The target was a TIR domain-containing protein from Arachis.

Target sequence: MALSVVASSSSSYSQISVTRQYDVFISFRGEDTRNSFTSHLHSALRRNQIETFIDYRIQKGGAIWNELVEAIRDSNLFLVIFSENYASSKWCLRELVEIMECKKKNENVIVIPVFYRIEPTHVRKQTGSYQKVFAEHQRSTDRKEVQQWRTALTEAANLSGFHCDYHRYLNVF

Starting minibinder, 72 residues: ERRRSSRRRERIRRRMRRMMRKFSRDRRDSEDTESDLLDILPSVDYDLDDDDVLAIAYIVYVILRFIRRRRR

Backbone model:
């Protein structure tokens, strides 16, 4: 018990702090990327021994929100793959809100957007393919929650990240 | 087949080296890991184009740099 006081002073806290379960949490829309880009990205992360959370069940009944929230709170870096249909999923949007809240609470949390075949400004301003989706959300969901979704998209799209465009070079910004 | 795949992989490797040289100038501490990270390239896959392969390799490279710095 005297050692636990010494541990409180330095090394035990450091060890506890580095034992988070996931190095990377991947947020994505399975409809767009599950069998191609995202699955290959996941495999590459695994080959490099990066502990990764990825939940292929998001769109159908297998996922439990509390388990998702626990995984978010136990992750160091968030890779958010924005694609054409990402914002059509209320689950993805609610997940993004939680991710951005986690970032606000902990300066060591990193969020990296990947704009996969979608313009960053379409995500930031909810235009393009996101415009029709948000018209539907405004009819079907509480206005305050829709505003939370818009805010999260805008904030995430203003972060430094990757732009993977059709027939163009990879852009890092 | 194998010749075609080998040529594609070499083209992608050259593009990746150019990108990593530019990135490495800004982050010199990681120069020793650049050659290891050229092995990040996924297997040649007919349903991924070269831009996707490059994006995956580069994303993983950046993530590895963040993870390694945090673990130090």
């Amino acid at each position: 018990m005297a050692l636990s006081v010494v541990a409180s002073s330095s090394s035990s806290y450091s060890q506890i702090s580095v034992t988070r379960q996931y190095d990377v949490f991947i947020s994505f829309r399975g409809e767009d990327t599950r069998n191609s880009f995202t699955s290959h990205l996941h495999s590459a992360l695994r080959r490099n021994q990066i502990e990764t959370f990825i939940d292929y069940r998001i769109q159908k009944g297998g996922a439990i929100w509390n388990e998702l929230v626990e995984a978010i709170r136990d992750s160091n870096l968030f890779l958010v793959i924005f694609s054409e249909n990402y914002a059509s999923s209320k689950w993805c949007l609610r997940e993004l809100v939680e991710i951005m809240e986690c970032k606000k609470k902990n300066e060591n949390v990193i969020v990296i957007p990947v704009f996969y075949r979608i313009e960053p400004t379409h995500v930031r301003k909810q235009t393009g393919s996101y415009q029709k989706v948000f018209a539907e959300h405004q009819r079907s969901t509480d206005r305050k929650e829709v505003q939370q979704w818009r805010t999260a998209l805008t904030e995430a799209a203003n972060l430094s990240g990757f732009h993977c465009d059709y027939h163009r070079y990879l852009n890092v910004f | 087949e194998r010749r075609r795949s080998s040529r594609r992989r070499e083209r992608i490797r050259r593009r990746m080296r150019r990108m990593m040289r530019k990135f490495s100038r800004d982050r010199r501490d990681s120069e020793d890991t650049e050659s290891d990270l050229l092995d990040i390239l996924p297997s040649v896959d007919y349903d991924l184009d070269d831009d996707d392969v490059l994006a995956i390799a580069y994303i993983v490279y950046v993530i590895l740099r963040f993870i390694r710095r945090r673990r130090r």

All structures and binding outcomes here were computed predictions, and none was tested by experiment.

Round 1 made the replacement D36I in the binder's second helix, and the design was predicted to bind better. Neither Asp36 nor Ile36 kept a steady contact with the target, so the contacts did not explain the gain. Removing a charge from this acidic stretch may have helped the binder's own fold. This design became the running best.

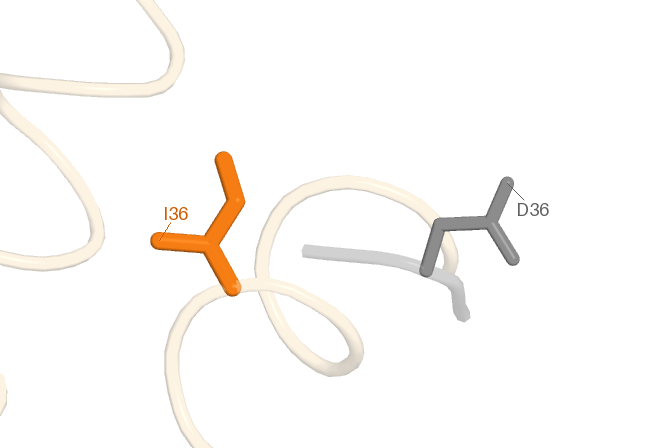
D36I, with the old side chain in gray and the new in orange; target residues, blue in other close-ups, were too distant to be drawn. Each close-up shows one of several predicted models, with close polar atoms joined by dashes; the text goes by what most predictions agree on, which may be fewer bonds.

Round 2 tried F23Y in the first helix, which was predicted to be neutral. Phe23 had rested against the target's Asn171, whereas Tyr23 lay against the neighboring Val172, and the binder's Leu48 lost touch with target Phe37. The added hydroxyl apparently offered this target loop little, and Phe23 stayed.

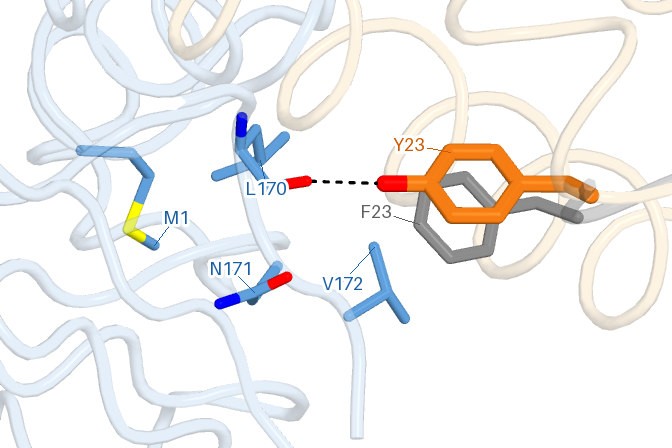
F23Y beside the target's Leu170, Asn171 and Val172.

In round 3, S43H and I56L were made together, and the modelled interface improved. In the second helix, Ser43 had only grazed the target's His40 and Arg47, while the larger His43 settled against Arg47. In the third helix, Leu56 kept the isoleucine's contacts with target His40 and Leu41 but gave up Phe37.

Elsewhere, binder Phe23 reached target Leu170, and binder Arg71 formed a hydrogen bond to the backbone of target Gln49. The binder's Ile59, Val60 and Ile63 lost the target's Leu41, Ala44 and Val24, respectively. Fuller coverage of Arg47 may have helped, but neither replacement could be credited alone. Both joined D36I in the running best.

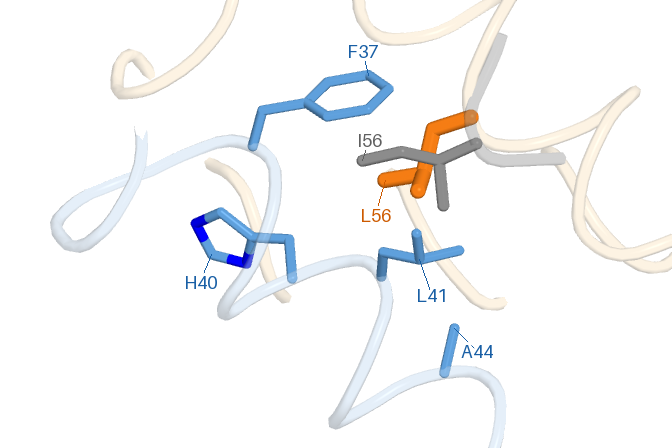
I56L among the target's Phe37, His40, Leu41 and Ala44.

Round 4 combined D29E with D45P and was predicted to be deleterious. Binder position 29 had no steady target contact in either form. In the loop after the second helix, Pro45 met target His40, which Asp45 had not. The binder's Asp51 and Ala55 gained hydrogen bonds to target His167 and Tyr169, while its Phe23 and Leu48 lost target Leu170 and Ser36. Proline may have constrained the loop unfavorably, though the pair left the cause open. Neither was kept.

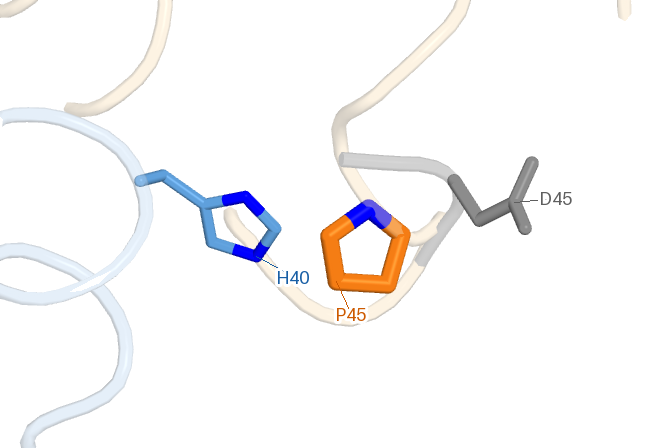
D45P next to the target's His40.

Round 5 placed L48F in the same loop, with no real change in predicted binding. Leu48 had spanned the target's Ser36, Phe37 and His40. Phe48 held Ser36 and His40 only, and the hydrogen bond from binder Asp47 to His40 disappeared. The ring seemed tolerable but added nothing, so the running best kept leucine.

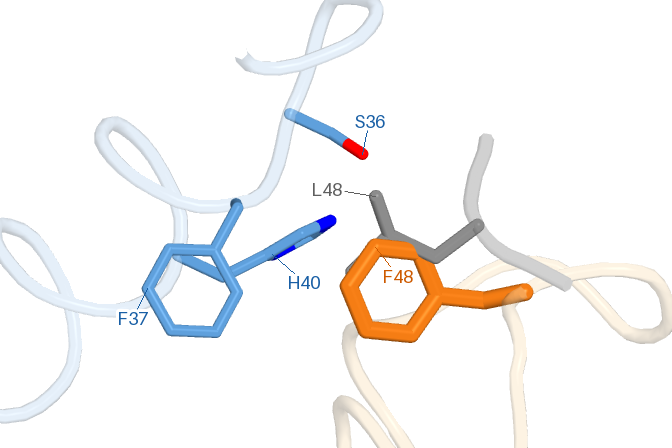
L48F with the target's Ser36, Phe37 and His40.

With L56I and L64F in round 6, the modelled interface deteriorated. The restored Ile56 regained target Phe37, and binder Ile59 regained target Leu41. Leu64 had lain against the target's Asn48 and Ile50, but Phe64 retained only Ile50, which also exchanged binder Ile67 for Ile63 as a neighbor. Binder Ala55 left target Cys164, and binder Arg71 lost its bond to target Gln49. The reversal, the bulky ring or both could have shifted the third helix. The pair was dropped.

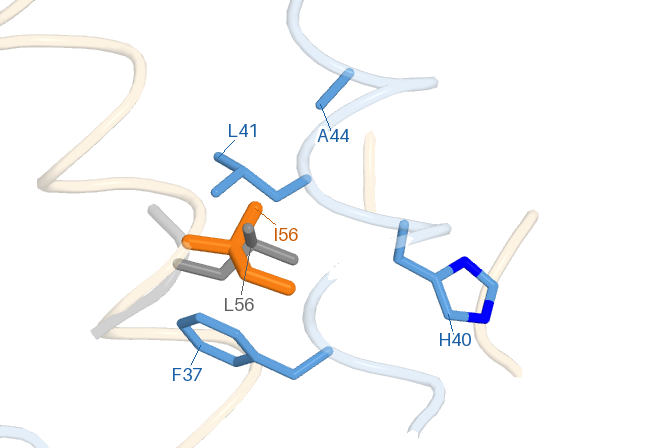
L56I surrounded by the target's Phe37, His40, Leu41 and Ala44.

Round 7 tested L48W alone, and the design was predicted to bind worse. Trp48 touched the target's Ser36, Phe37 and His40 just as leucine had, and binder Phe66 gained target Phe173. The bond between binder Asp47 and His40 broke, but phenylalanine had broken it too without penalty. The larger indole was perhaps simply harder to accommodate, and Leu48 remained.

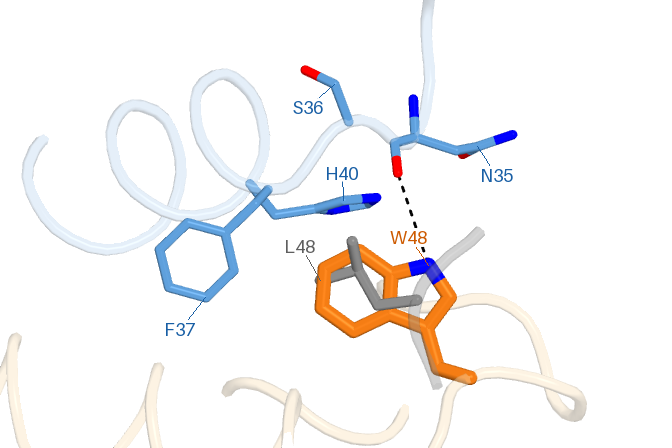
L48W near the target's Asn35, Ser36, Phe37 and His40.

The round 8 replacements, I40V and D52E, were predicted to be neutral. Ile40 had leaned on target Ala44, which the shorter Val40 scarcely reached. Glu52 preserved everything Asp52 had done on the target: contact with Phe37 and Tyr116, a hydrogen bond to Tyr116 and a salt bridge with Arg117. This suggested that either length of acidic side chain could serve. The running best was unchanged.

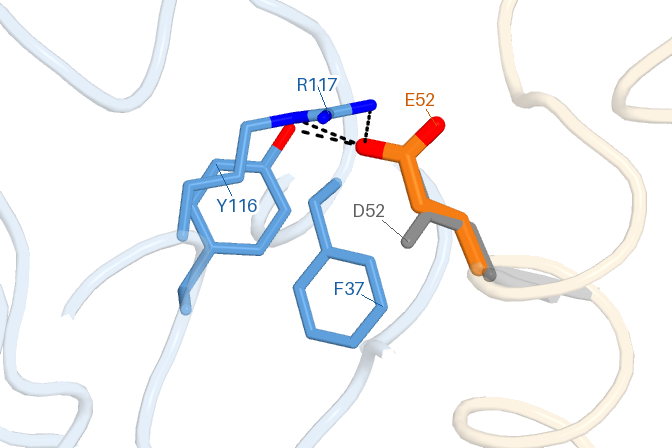
D52E facing the target's Phe37, Tyr116 and Arg117.

Round 9 introduced L64S and R65S in the third helix, and the design was predicted to bind about as well. Ser64 only brushed the target's Asn48 and Ile50, which leucine had covered, while position 65 had no steady partner before or after. Binder Ile67 lost target Ile50, but binder Ile63 gained target Leu77, possibly in compensation. Neither serine was carried forward.

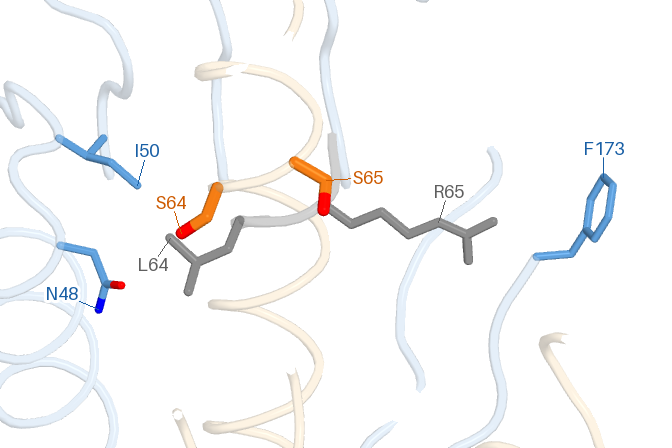
L64S and R65S with the target's Asn48, Ile50 and Phe173.

In round 10, A55D and I67V left the modelled interface about level. Asp55 kept the alanine's contact with target Cys164 and added a hydrogen bond to target His167. Val67, like isoleucine, touched the target's Asp23 and Ile50. The cost of taking a carboxylate partly out of water may have offset the new bond. The running best stood.

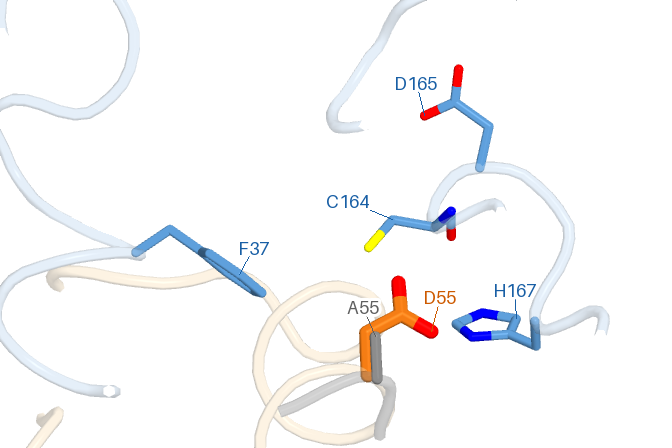
A55D near the target's Phe37, Cys164, Asp165 and His167.

Round 11 paired Y58L with L64T and was predicted to be neutral. Tyr58 had lain against the target's Phe162 and Leu170; Leu58 kept Phe162 and traded Leu170 for Tyr169. Thr64 made only glancing contact with target Asn48 and Ile50, much as serine had. An aromatic ring thus appeared dispensable at binder position 58. Neither replacement was adopted.

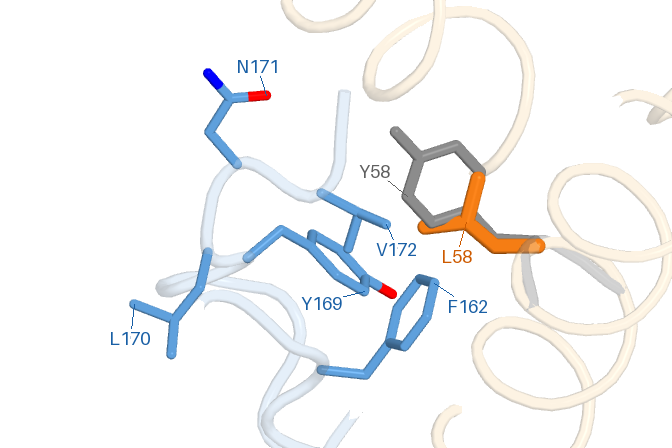
Y58L beside the target's Phe162, Tyr169 and Leu170.

Round 12 made D39Y and H43D in the second helix, and the design was predicted to bind far worse. Asp39 had formed a salt bridge with target Arg47, and His43 had rested against that same arginine. Tyr39 hardly reached it, and Asp43 merely skimmed target His40, which binder Val44 also lost. Releasing Arg47 was the likely cause, though each replacement's share was unknown. Both were discarded.

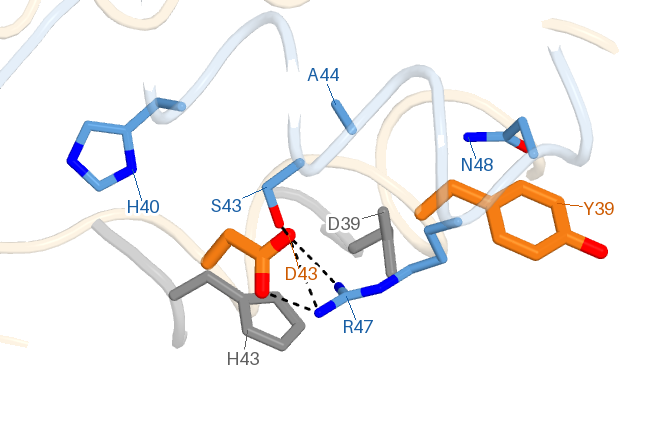
H43D and D39Y opposite the target's His40, Ala44 and Arg47.

Y58I and R68H, in round 13, made little difference to predicted binding. Ile58 held target Phe162 and met Tyr169 and Phe173 in place of Leu170, so it still had hydrophobic partners. Arg68 had only grazed target Asn48, and His68 had no steady contact, so there was probably little to lose. The running best remained as before.

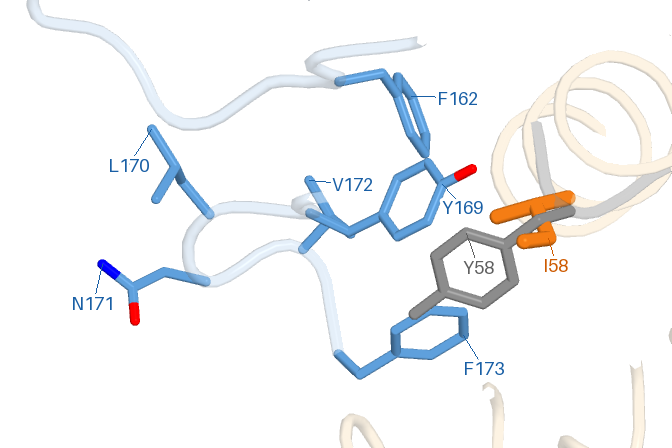
Y58I among the target's Phe162, Tyr169, Leu170 and Phe173.

Round 14 brought L54H and L64G, a combination predicted to be deleterious. His54 touched target Tyr169, whereas Leu54 had lacked a steady partner. Gly64 lost target Asn48 and nearly lost Ile50, from which binder Ile67 also withdrew. Similar losses had been tolerated with Ser64, so glycine's tendency to destabilize helices, or the histidine at 54, seemed a likelier cause. The pair was set aside.

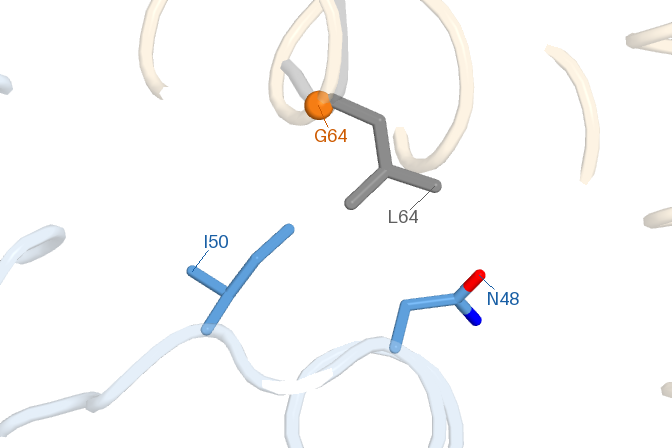
L64G across from the target's Asn48 and Ile50.

In round 15, A55L with Y58M was predicted to be neutral. Leu55 extended beyond the alanine's partner, target Cys164, to Phe37, Val114 and Phe162. Met58 kept only Phe162, and the binder's Ile40 and Val60 lost target Ala44 and Leu45. Gains and losses may have balanced, and neither replacement was retained.

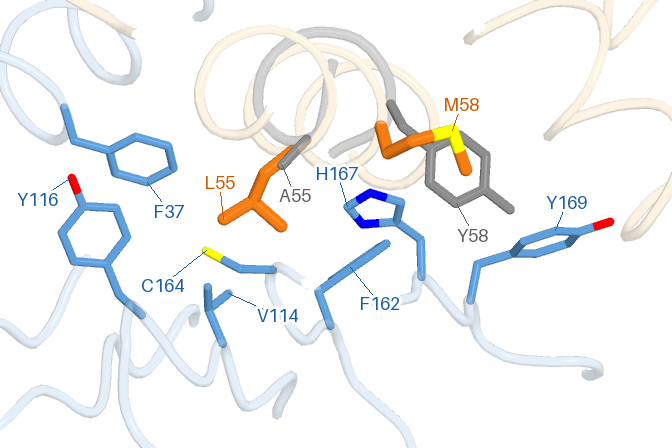
A55L and Y58M with the target's Phe37, Val114, Phe162 and Cys164.

Round 16 combined A55D with V62A, and the modelled interface neither improved nor deteriorated appreciably. Asp55 stayed on target Cys164, reached Phe37 and formed hydrogen bonds to His167 and Tyr169. Ala62 kept the valine's contact with target Phe162 and added Phe173, while binder Ile59 lost target Leu79. As in round 10, extra polar bonds brought no evident advantage, and the running best held.

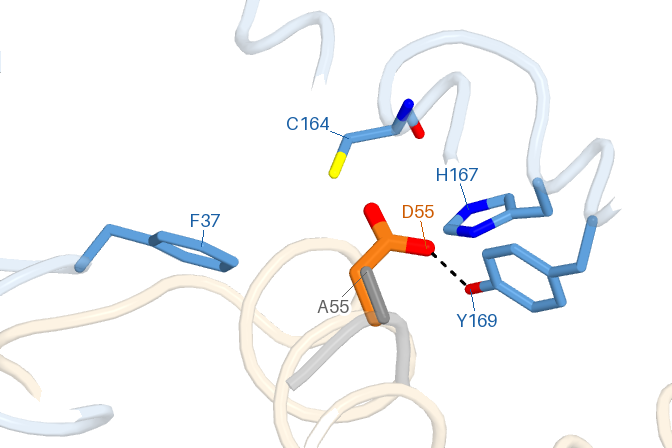
A55D amid the target's Phe37, Cys164, His167 and Tyr169.

Round 17 tested A55L by itself, and predicted binding was about the same. Leu55 added the target's Phe37 and Phe162 to Cys164, and binder Ile59 gained Phe37, but binder Val60 again lost target Leu45. Greater bulk at one turn of the helix may have loosened the fit farther along. Ala55 stayed.

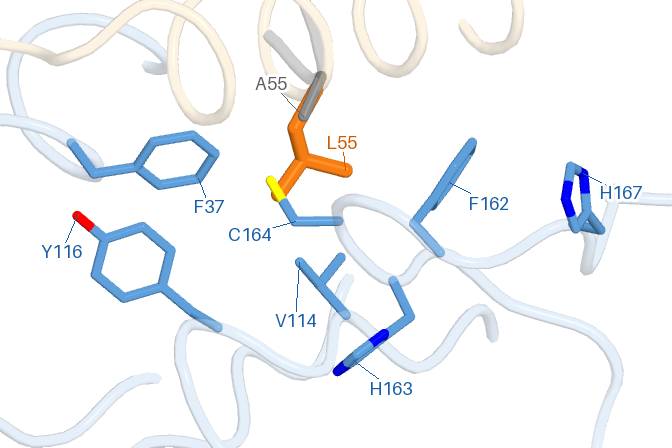
A55L near the target's Phe37, Val114, Phe162 and Cys164.

The overall best was the round 3 design, carrying D36I, S43H and I56L. It was predicted to bind far better than the starting design, and its interface was modelled with confidence.

Final sequence: ERRRSSRRRERIRRRMRRMMRKFSRDRRDSEDTESILLDILPHVDYDLDDDDVLALAYIVYVILRFIRRRRR

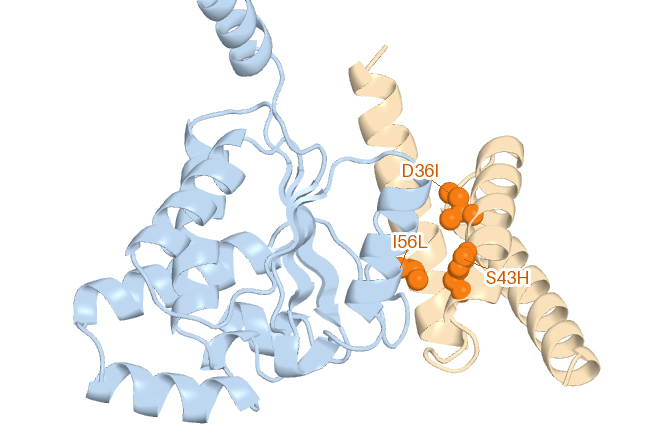
The final complex, with the target in pale blue, the binder in pale orange and the side chains changed from the start as orange spheres.

The predictions favored a binder with a hydrophobic third helix. Its Leu56, Ile59, Val60, Ile63 and Phe66 covered a target surface that included Leu41, Leu45, Leu77, Leu79, Val114 and Phe162, although of these binder positions only 56 was varied. Complementary charges bordered that surface: binder Asp49 and Asp52 paired with target Arg117, with glutamate also tolerated at 52, and binder Arg71 paired with target Asp23. In the second helix, the favored arrangement was Asp39 and His43 together on target Arg47. Isoleucine outdid aspartate at binder position 36 without steadily touching the target.

Other binder positions were more permissive, mostly as judged from paired replacements. Position 48 accepted leucine or phenylalanine, 55 accepted alanine, leucine or aspartate, 58 accepted several hydrophobic side chains that reached target Phe162, and 64 accepted leucine, serine or threonine. The predictions argued most strongly against the pair that released target Arg47, and also against tryptophan at binder position 48. Proline at 45 and glycine or phenylalanine at 64 were suspect, though none was tested alone. Additional contacts did not by themselves mean better predicted binding.